# Side chains at the interface of a minibinder and a halobacterial output domain

The target is a halobacterial output domain-containing protein from Halobacteria, or possibly one domain of it. Its binding site combines a partly acidic helical stretch with neighbouring strands and loops.

Target sequence: MNMATSELQSRSVRPESAAVRLERVPSVPADATVRHVDQFETETLDAIYRAVTEDRPVSAAETDLEPGEVLVFTDYYRVERV

Starting binder, 73 residues: SKEELIAEIESIQGRLGRSRKKIRKLEREEEELERAGASEYALRRVRRRIFVNKWLAGIYEEALEELLVEILN

Predicted starting complex, target first:
């Protein structure tokens, strides 16, 4: 009889859920989704503030940010999966 | 060109106006929470929301100042 095949429960777990960061870019790719920052809900704007000013990832699960989008302030920021 | 600068100024003015409207709405919410005796957690949360919107408005205000200097040259 089989005795030890319990490793099937292991799975890849991302730390604290998927995370994104913002990278300043000089231009917008032709097929990128572009969103102006003033249009976001305040909780997403708070995440953007932290990503820009604290230079660290924020949780994608709790934001309205999708990897590959470009955010427009006066400069362009691409949303990157961490 | 001046036409491009004017268009950019008008665009940022619109975004600044929307940000200021959101700030006023949040400030009214803060006043209502204070009157209702809301928890410190609720007050910190609305104050944080006011703060980040003021941060964005400040970015737009600074950009407008730079554009106005540029167009006057």
């Amino acid at each position: 009889m089989n005795m030890a095949t319990s490793e099937l429960q292991s799975r890849s777990v991302r730390p604290e859920s998927a995370a994104v960061r913002l990278e300043r870019v000089p231009s917008v790719p032709a097929d990128a989704t572009v969103r102006h920052v003033d249009q976001f809900e305040t909780e997403t704007l708070d995440a953007i503030y932290r990503a820009v000013t604290e230079d660290r990832p924020v949780s994608a699960a709790e934001t309205d940010l999708e990897p590959g989008e470009v955010l427009v302030f006066t400069d362009y920021y691409r949303v990157e999966r961490v | 060109s001046k036409e491009e600068l004017i268009a950019e100024i008008e665009s940022i003015q619109g975004r600044l106006g929307r940000s200021r409207k959101k700030i006023r709405k949040l400030e009214r919410e803060e006043e209502e929470l204070e009157r209702a005796g809301a928890s410190e957690y609720a007050l910190r949360r609305v104050r944080r929301r006011i703060f980040v919107n003021k941060w964005l408005a400040g970015i737009y205000e600074e950009a407008l100042e730079e554009l106005l200097v540029e167009i006057l040259n």

Binder helix 1 brings arginines to target D38. Helix 2 lays nonpolar side chains against target V37, L45, Y49 and F73, and pairs arginines with target E43 and D46. All structures and binding outcomes here are computed, not measured. Each trial mutates the running best, initially the starting binder.

## The contact face of helix 2

Trial 1 combines R49K and Y60F. Binder R49 rests on target T42, and Y60 on target D38 and F73. The prediction is a better binder, and both mutations carry forward. K49 still meets T42, while F60 lies against target D38 and T74. Binder R15 trades its hydrogen bond to target H36 for a salt bridge with D38 and a bond to the target's V72 backbone. Removing the tyrosine hydroxyl may let R15 settle differently, though neither mutation is tested alone.

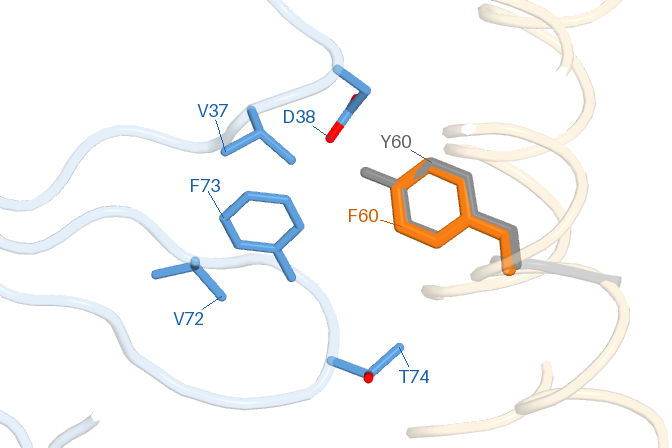
Y60F near target D38, F73 and T74, with the old side chain gray, the new one orange and target residues blue. The close-ups each come from a single predicted structure, whose polar contacts are dashed; the text goes by what most predictions agree on, which may be fewer bonds.

Trial 2 makes F51W, at a ring touching target Y49, and L56K, at a leucine nestled among target V37, D38 and L45. Of the two designs, the running best is predicted to bind far better. The variant cannot be placed reliably on the target. Burying a lysine's charge among nonpolar groups is a plausible cause, although the larger tryptophan may contribute.

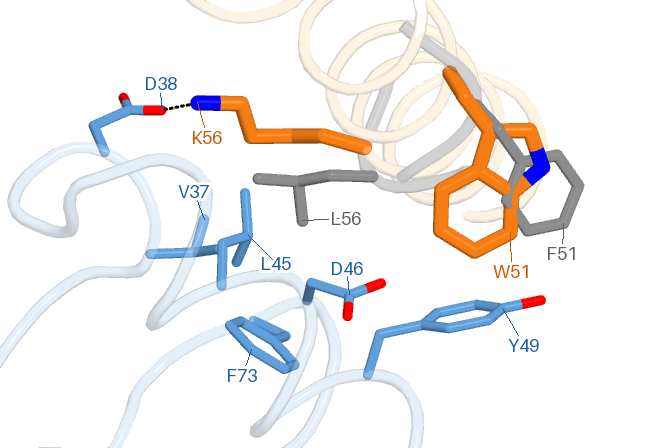
L56K and F51W with target V37, D38, L45 and Y49.

Trial 3 pairs R15V with V52Y. Binder R15 bonds to target D38 and the backbone of V72 and F73, while binder V52 sits against target L45 and D46. Per the model, the pair probably lowers affinity sharply, and no dependable binding arrangement emerges. Valine cannot replace arginine's polar bonds, and tyrosine may crowd the target helix.

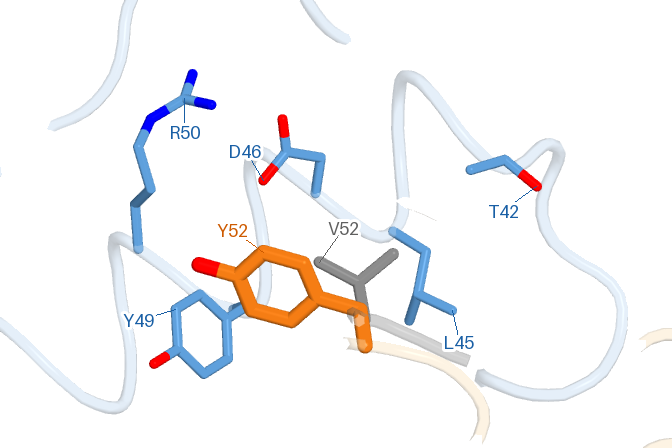
V52Y, laid onto the earlier design's pose, beside target L45, D46 and Y49.

## Around target D38 and F73

Trial 4, R18G, removes a helix 1 side chain that forms a salt bridge with target D38. This form is expected to grip the target less tightly. G18 makes no lasting contact, so the lost charge pair is a likely reason, perhaps compounded by glycine's tendency to loosen helices.

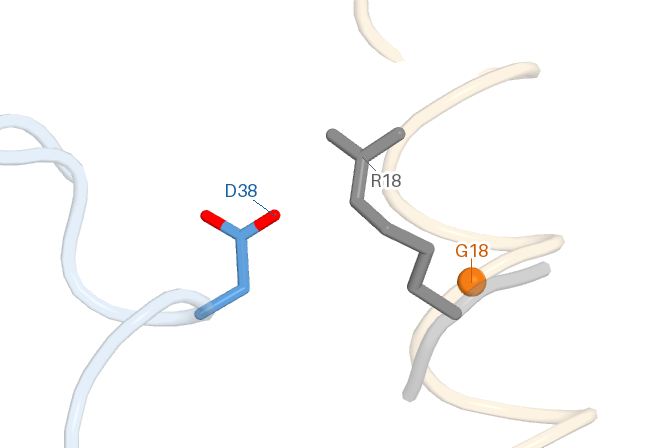
R18G beside target D38.

Trial 5 makes W55F, where the binder's tryptophan spans target Y49, V52, T53 and F73. The calculations indicate that this disfavors complex formation. Phenylalanine keeps target Y49 and F73 and adds T74, but lets go of V52 and T53, while binder R15 loses its bonds to the target backbone. The smaller ring seems unable to cover the same patch.

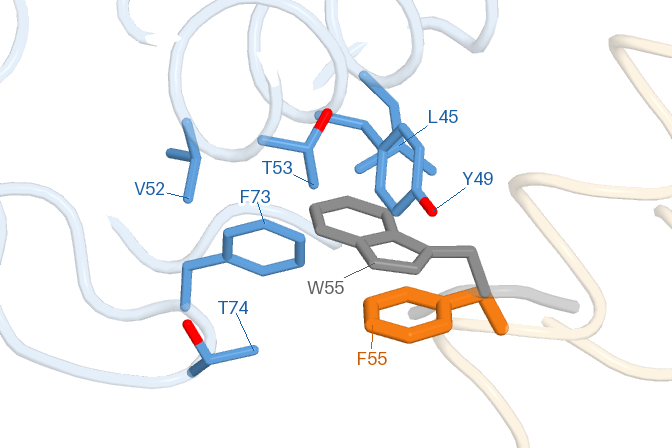
W55F among target Y49, V52, T53, F73 and T74.

Trial 6 replaces two rings through F51L and F60L. Binder F51 leans on target Y49, and F60 on target D38 and T74. The computed result is a much worse binder, with no well-defined position on the target. Leucine is also hydrophobic, so ring size or flatness probably matters at one or both sites.

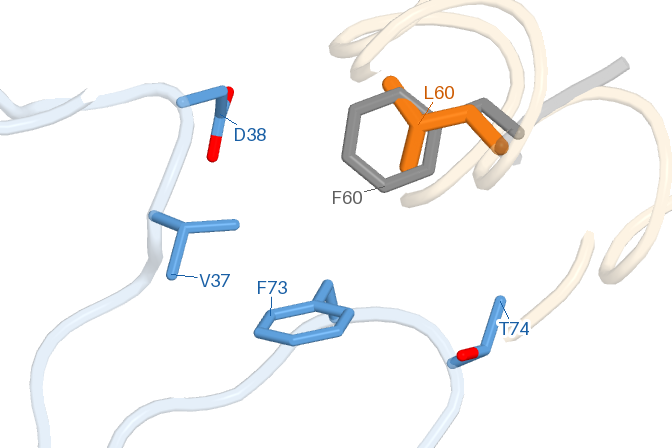
F60L near target V37, D38, F73 and T74.

Trial 7 makes S19V, at a helix 1 serine that only grazes target D38. Between the variant and the running best, the model prefers the variant, and S19V is kept. V19 presses against D38, and binder R15 gains contact with target H36. Even a charged residue has carbon atoms to pack against, and valine likely fills space that serine leaves open.

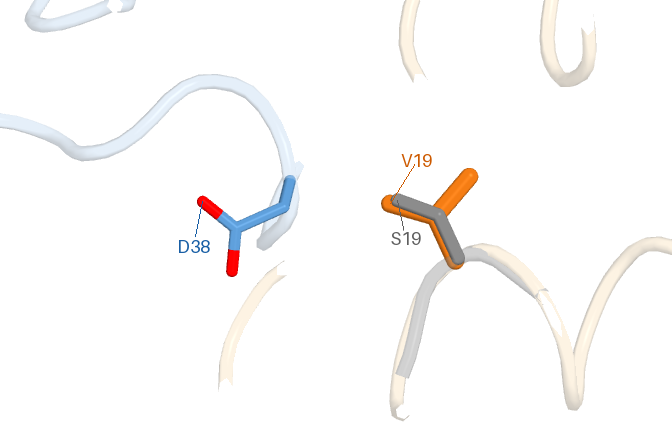
S19V beside target D38.

## Target T42 and the V72 to T74 segment

Trial 8 combines N53E and V69E in helix 2. Binder N53 hydrogen-bonds to target T42, whereas V69 has no regular partner on the target. Per the model, the pair probably boosts affinity, and both join the running best. E53 keeps the hydrogen bond and also rests against T42, while E69 stays off the interface. The gain could reflect glutamate's longer reach at 53 or a more polar surface at 69.

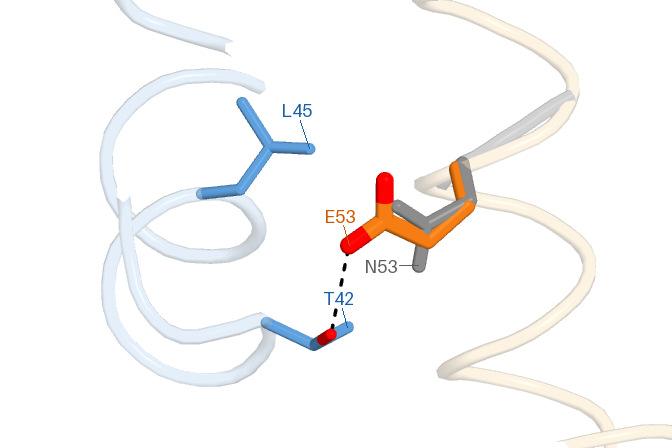
N53E with target T42 and L45.

Trial 9 makes R15H and F60Y. Binder R15 holds target D38 and the V72 and F73 backbone, and F60 meets target D38 and T74. This form is predicted to hold the target far less tightly. H15 hydrogen-bonds to target H36 and D38, but the salt bridge and backbone bonds are gone, and Y60 shifts to F73. Histidine, shorter and mostly neutral, is probably a poor substitute, though tyrosine may add to the loss.

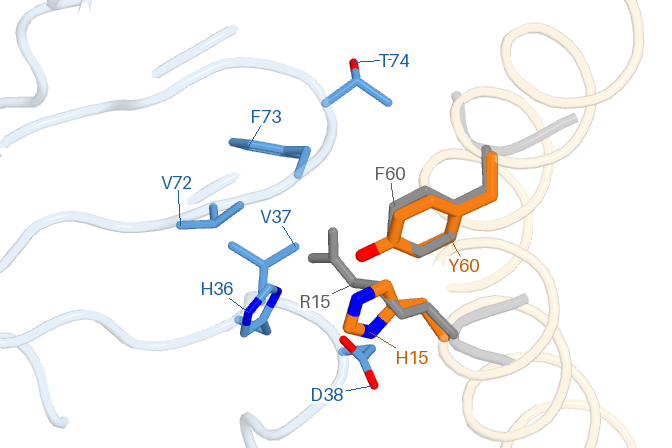
R15H and F60Y among target H36, D38, V72, F73 and T74.

Trial 10 pairs F60Y, at the ring beside target D38 and T74, with G14V, at a helix 1 glycine lacking stable target contact. The calculations indicate that the pair disfavors binding. V14 gains no partner. Y60 hydrogen-bonds to D38, and binder R15 leaves the target backbone for H36. This echoes trial 1 in reverse, suggesting that the hydroxyl disturbs R15, although an effect of G14V cannot be excluded.

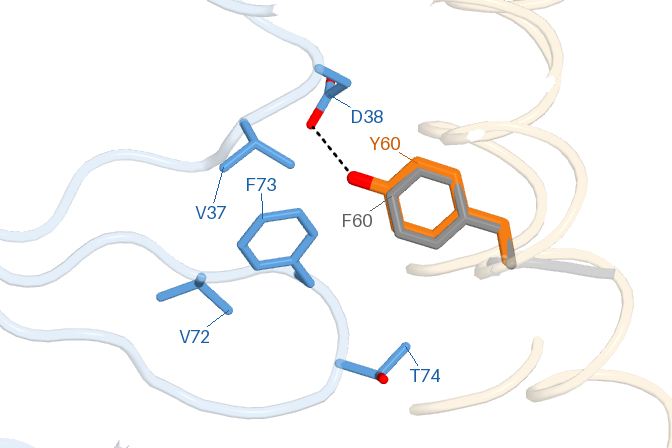
F60Y near target D38, V72, F73 and T74.

Trial 11, V52I, adds a carbon to the binder valine lying on target L45 and D46. The prediction is essentially no change in binding, so valine stays. I52 additionally reaches target T42 and Y49, while binder W55 exchanges target T53 for L45. These shifts may offset each other: broader contact need not improve a design.

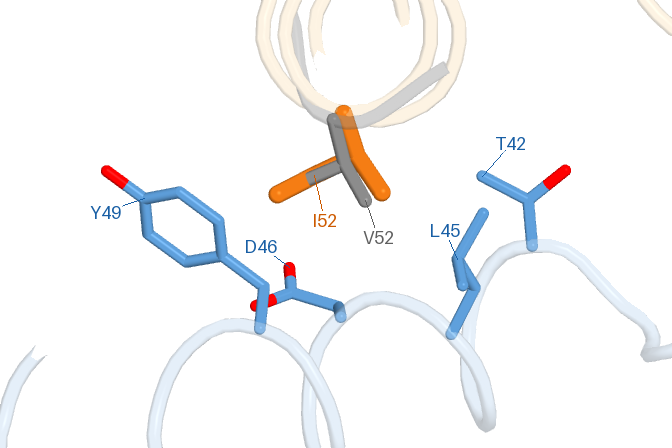
V52I against target T42, L45, D46 and Y49.

Trial 12 combines R15H with K49L. Binder R15 links target D38 to the V72 and F73 backbone, and K49 touches target T42 and pairs with E43. Of the two designs, the running best is by far the better predicted binder. The model finds no convincing fit for the variant, perhaps because each mutation removes a positive charge facing a target acid.

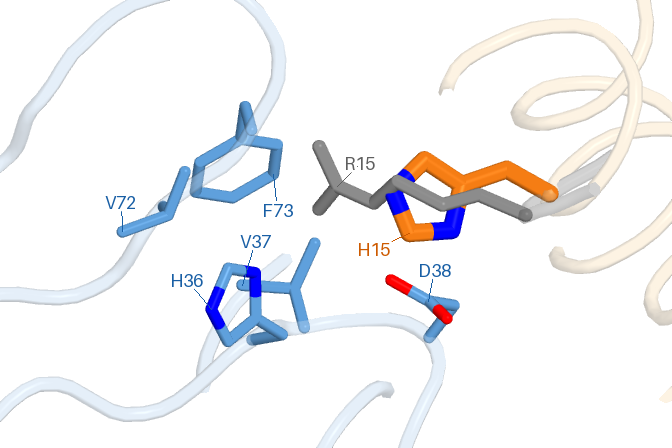
R15H, laid onto the earlier design's pose, near target H36, D38, V72 and F73.

## The nonpolar centre and its polar rim

Trial 13 makes I12Q and K22I in helix 1. Binder I12 brushes target T74, and K22 hydrogen-bonds to the backbone of target D38 and F40. According to the model, affinity probably falls steeply, and the variant's placement is uncertain. Isoleucine's side chain cannot donate hydrogen bonds, and glutamine may disturb nonpolar packing around position 12, so either could be responsible.

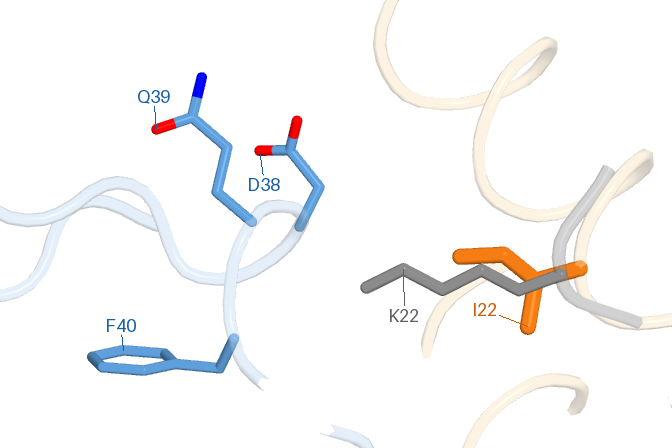
K22I, laid onto the earlier design's pose, beside target D38, Q39 and F40.

Trial 14 makes L56A, at the binder leucine surrounded by target V37, D38, L45 and F73. The alanine form is expected to grip much less tightly. It scarcely reaches V37 and L45, binder R15 loses its backbone bonds, and W55 leaves target T53. Leucine appears both to fill this hollow and to keep other binder side chains in register.

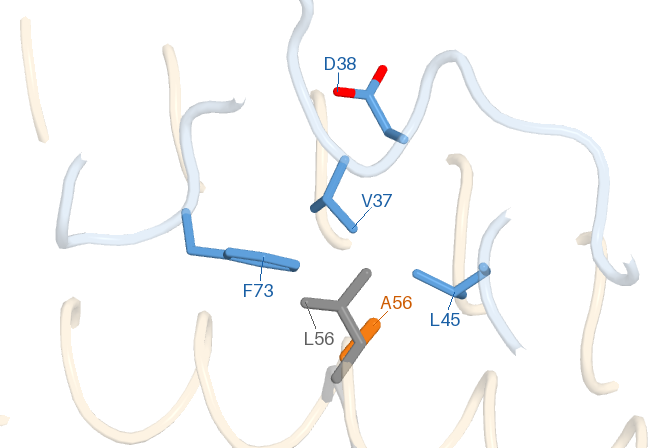
L56A among target V37, D38, L45 and F73.

Trial 15, W55I, replaces the binder ring covering target Y49, T53 and F73. The calculations indicate that this strongly disfavors complex formation, and they yield no trustworthy bound structure. Together with the milder loss for phenylalanine, this suggests that the patch needs a broad aromatic surface.

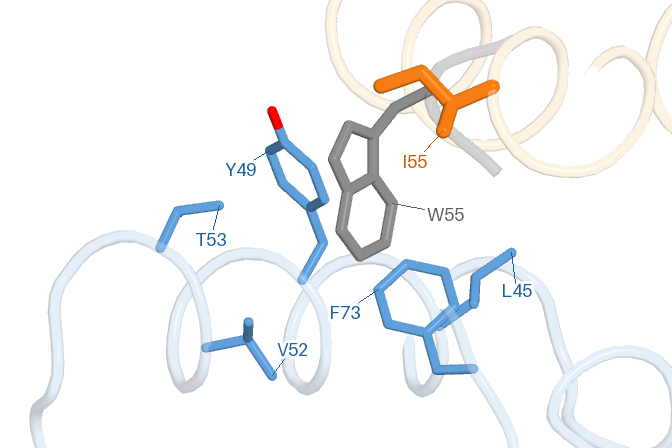
W55I near target Y49, T53 and F73.

Trial 16 joins I12Y, at the binder's glancing contact with target T74, to R15H, at its link to target D38, V72 and F73. The modelled result is a far worse binder with no settled placement. Tyrosine may be too bulky here, but losing the arginine could be explanation enough.

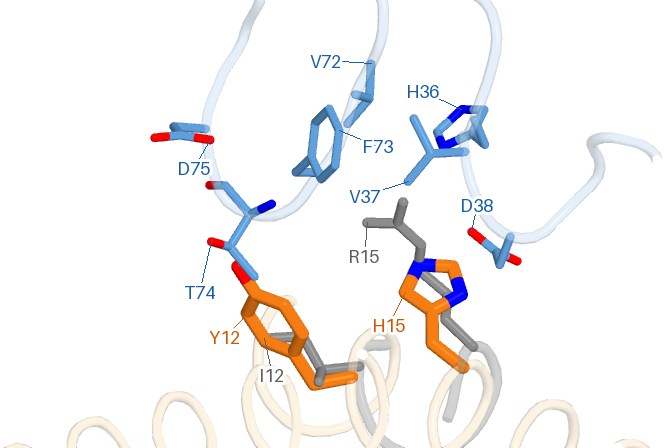
R15H and I12Y, laid onto the earlier design's pose, with target D38, V72, F73 and T74.

Trial 17 couples R15H, again facing target D38, V72 and F73, with E69I, outside the interface. Of the two designs, the running best is predicted to bind much better, and the variant's contacts cannot be assigned reliably. Every replacement of R15 fares badly, which points to the arginine, although a second mutation always accompanies it.

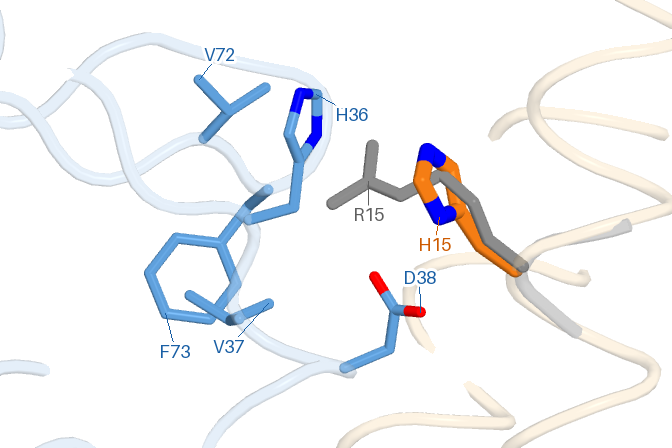
R15H near target H36, D38, V72 and F73.

Trial 18 makes R48N. Binder R48 forms a salt bridge with target D46 but also lies near the like charge of target R50. Per the model, the mutation probably lowers affinity greatly. N48 has no persistent target contact, suggesting that the salt bridge is worth more than any relief from repulsion.

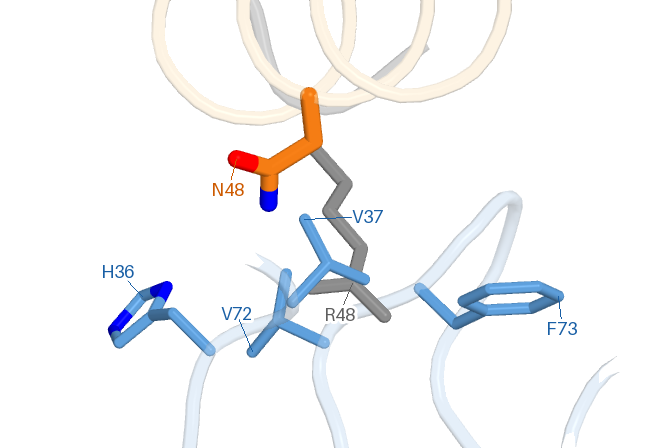
R48N, with the old binder laid onto the new pose, shown with target H36, V37, V72 and F73.

## What the target wants from a binder

The best design overall comes from trial 8 and carries S19V, R49K, N53E, Y60F and V69E. It is predicted to bind far better than the start, with a confidently modelled interface.

Final sequence: SKEELIAEIESIQGRLGRVRKKIRKLEREEEELERAGASEYALRRVRRKIFVEKWLAGIFEEALEELLEEILN

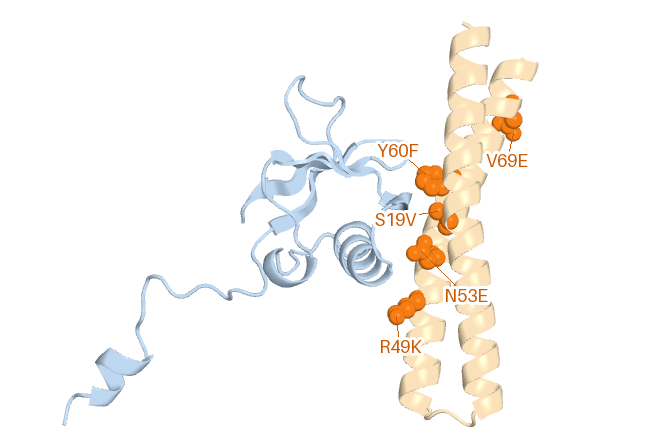
The final complex, with the target pale blue, the binder pale orange and side chains that differ from the start as orange spheres.

The predictions favor a well-filled nonpolar centre on helix 2: leucine at 56 against target V37, L45 and F73, and tryptophan at 55 across target Y49, T53 and F73. Binder position 52 accepts valine or isoleucine. Phenylalanine is favored at 51 and 60, though that evidence comes from paired mutations.

Around this centre, they favor positive charges facing the target's acids, most directly binder R48 at D46 and R18 at D38, along with valine at 19 to pack against D38. Paired mutations also support binder R15 and K22, which reach the target backbone, K49 near target E43, and glutamates at 53, beside target T42, and at 69. The predictions argue against shrinking the central side chains or trading the long basic ones for short or neutral residues and, less directly, against a charge at 56 or a hydroxyl on the ring at 60.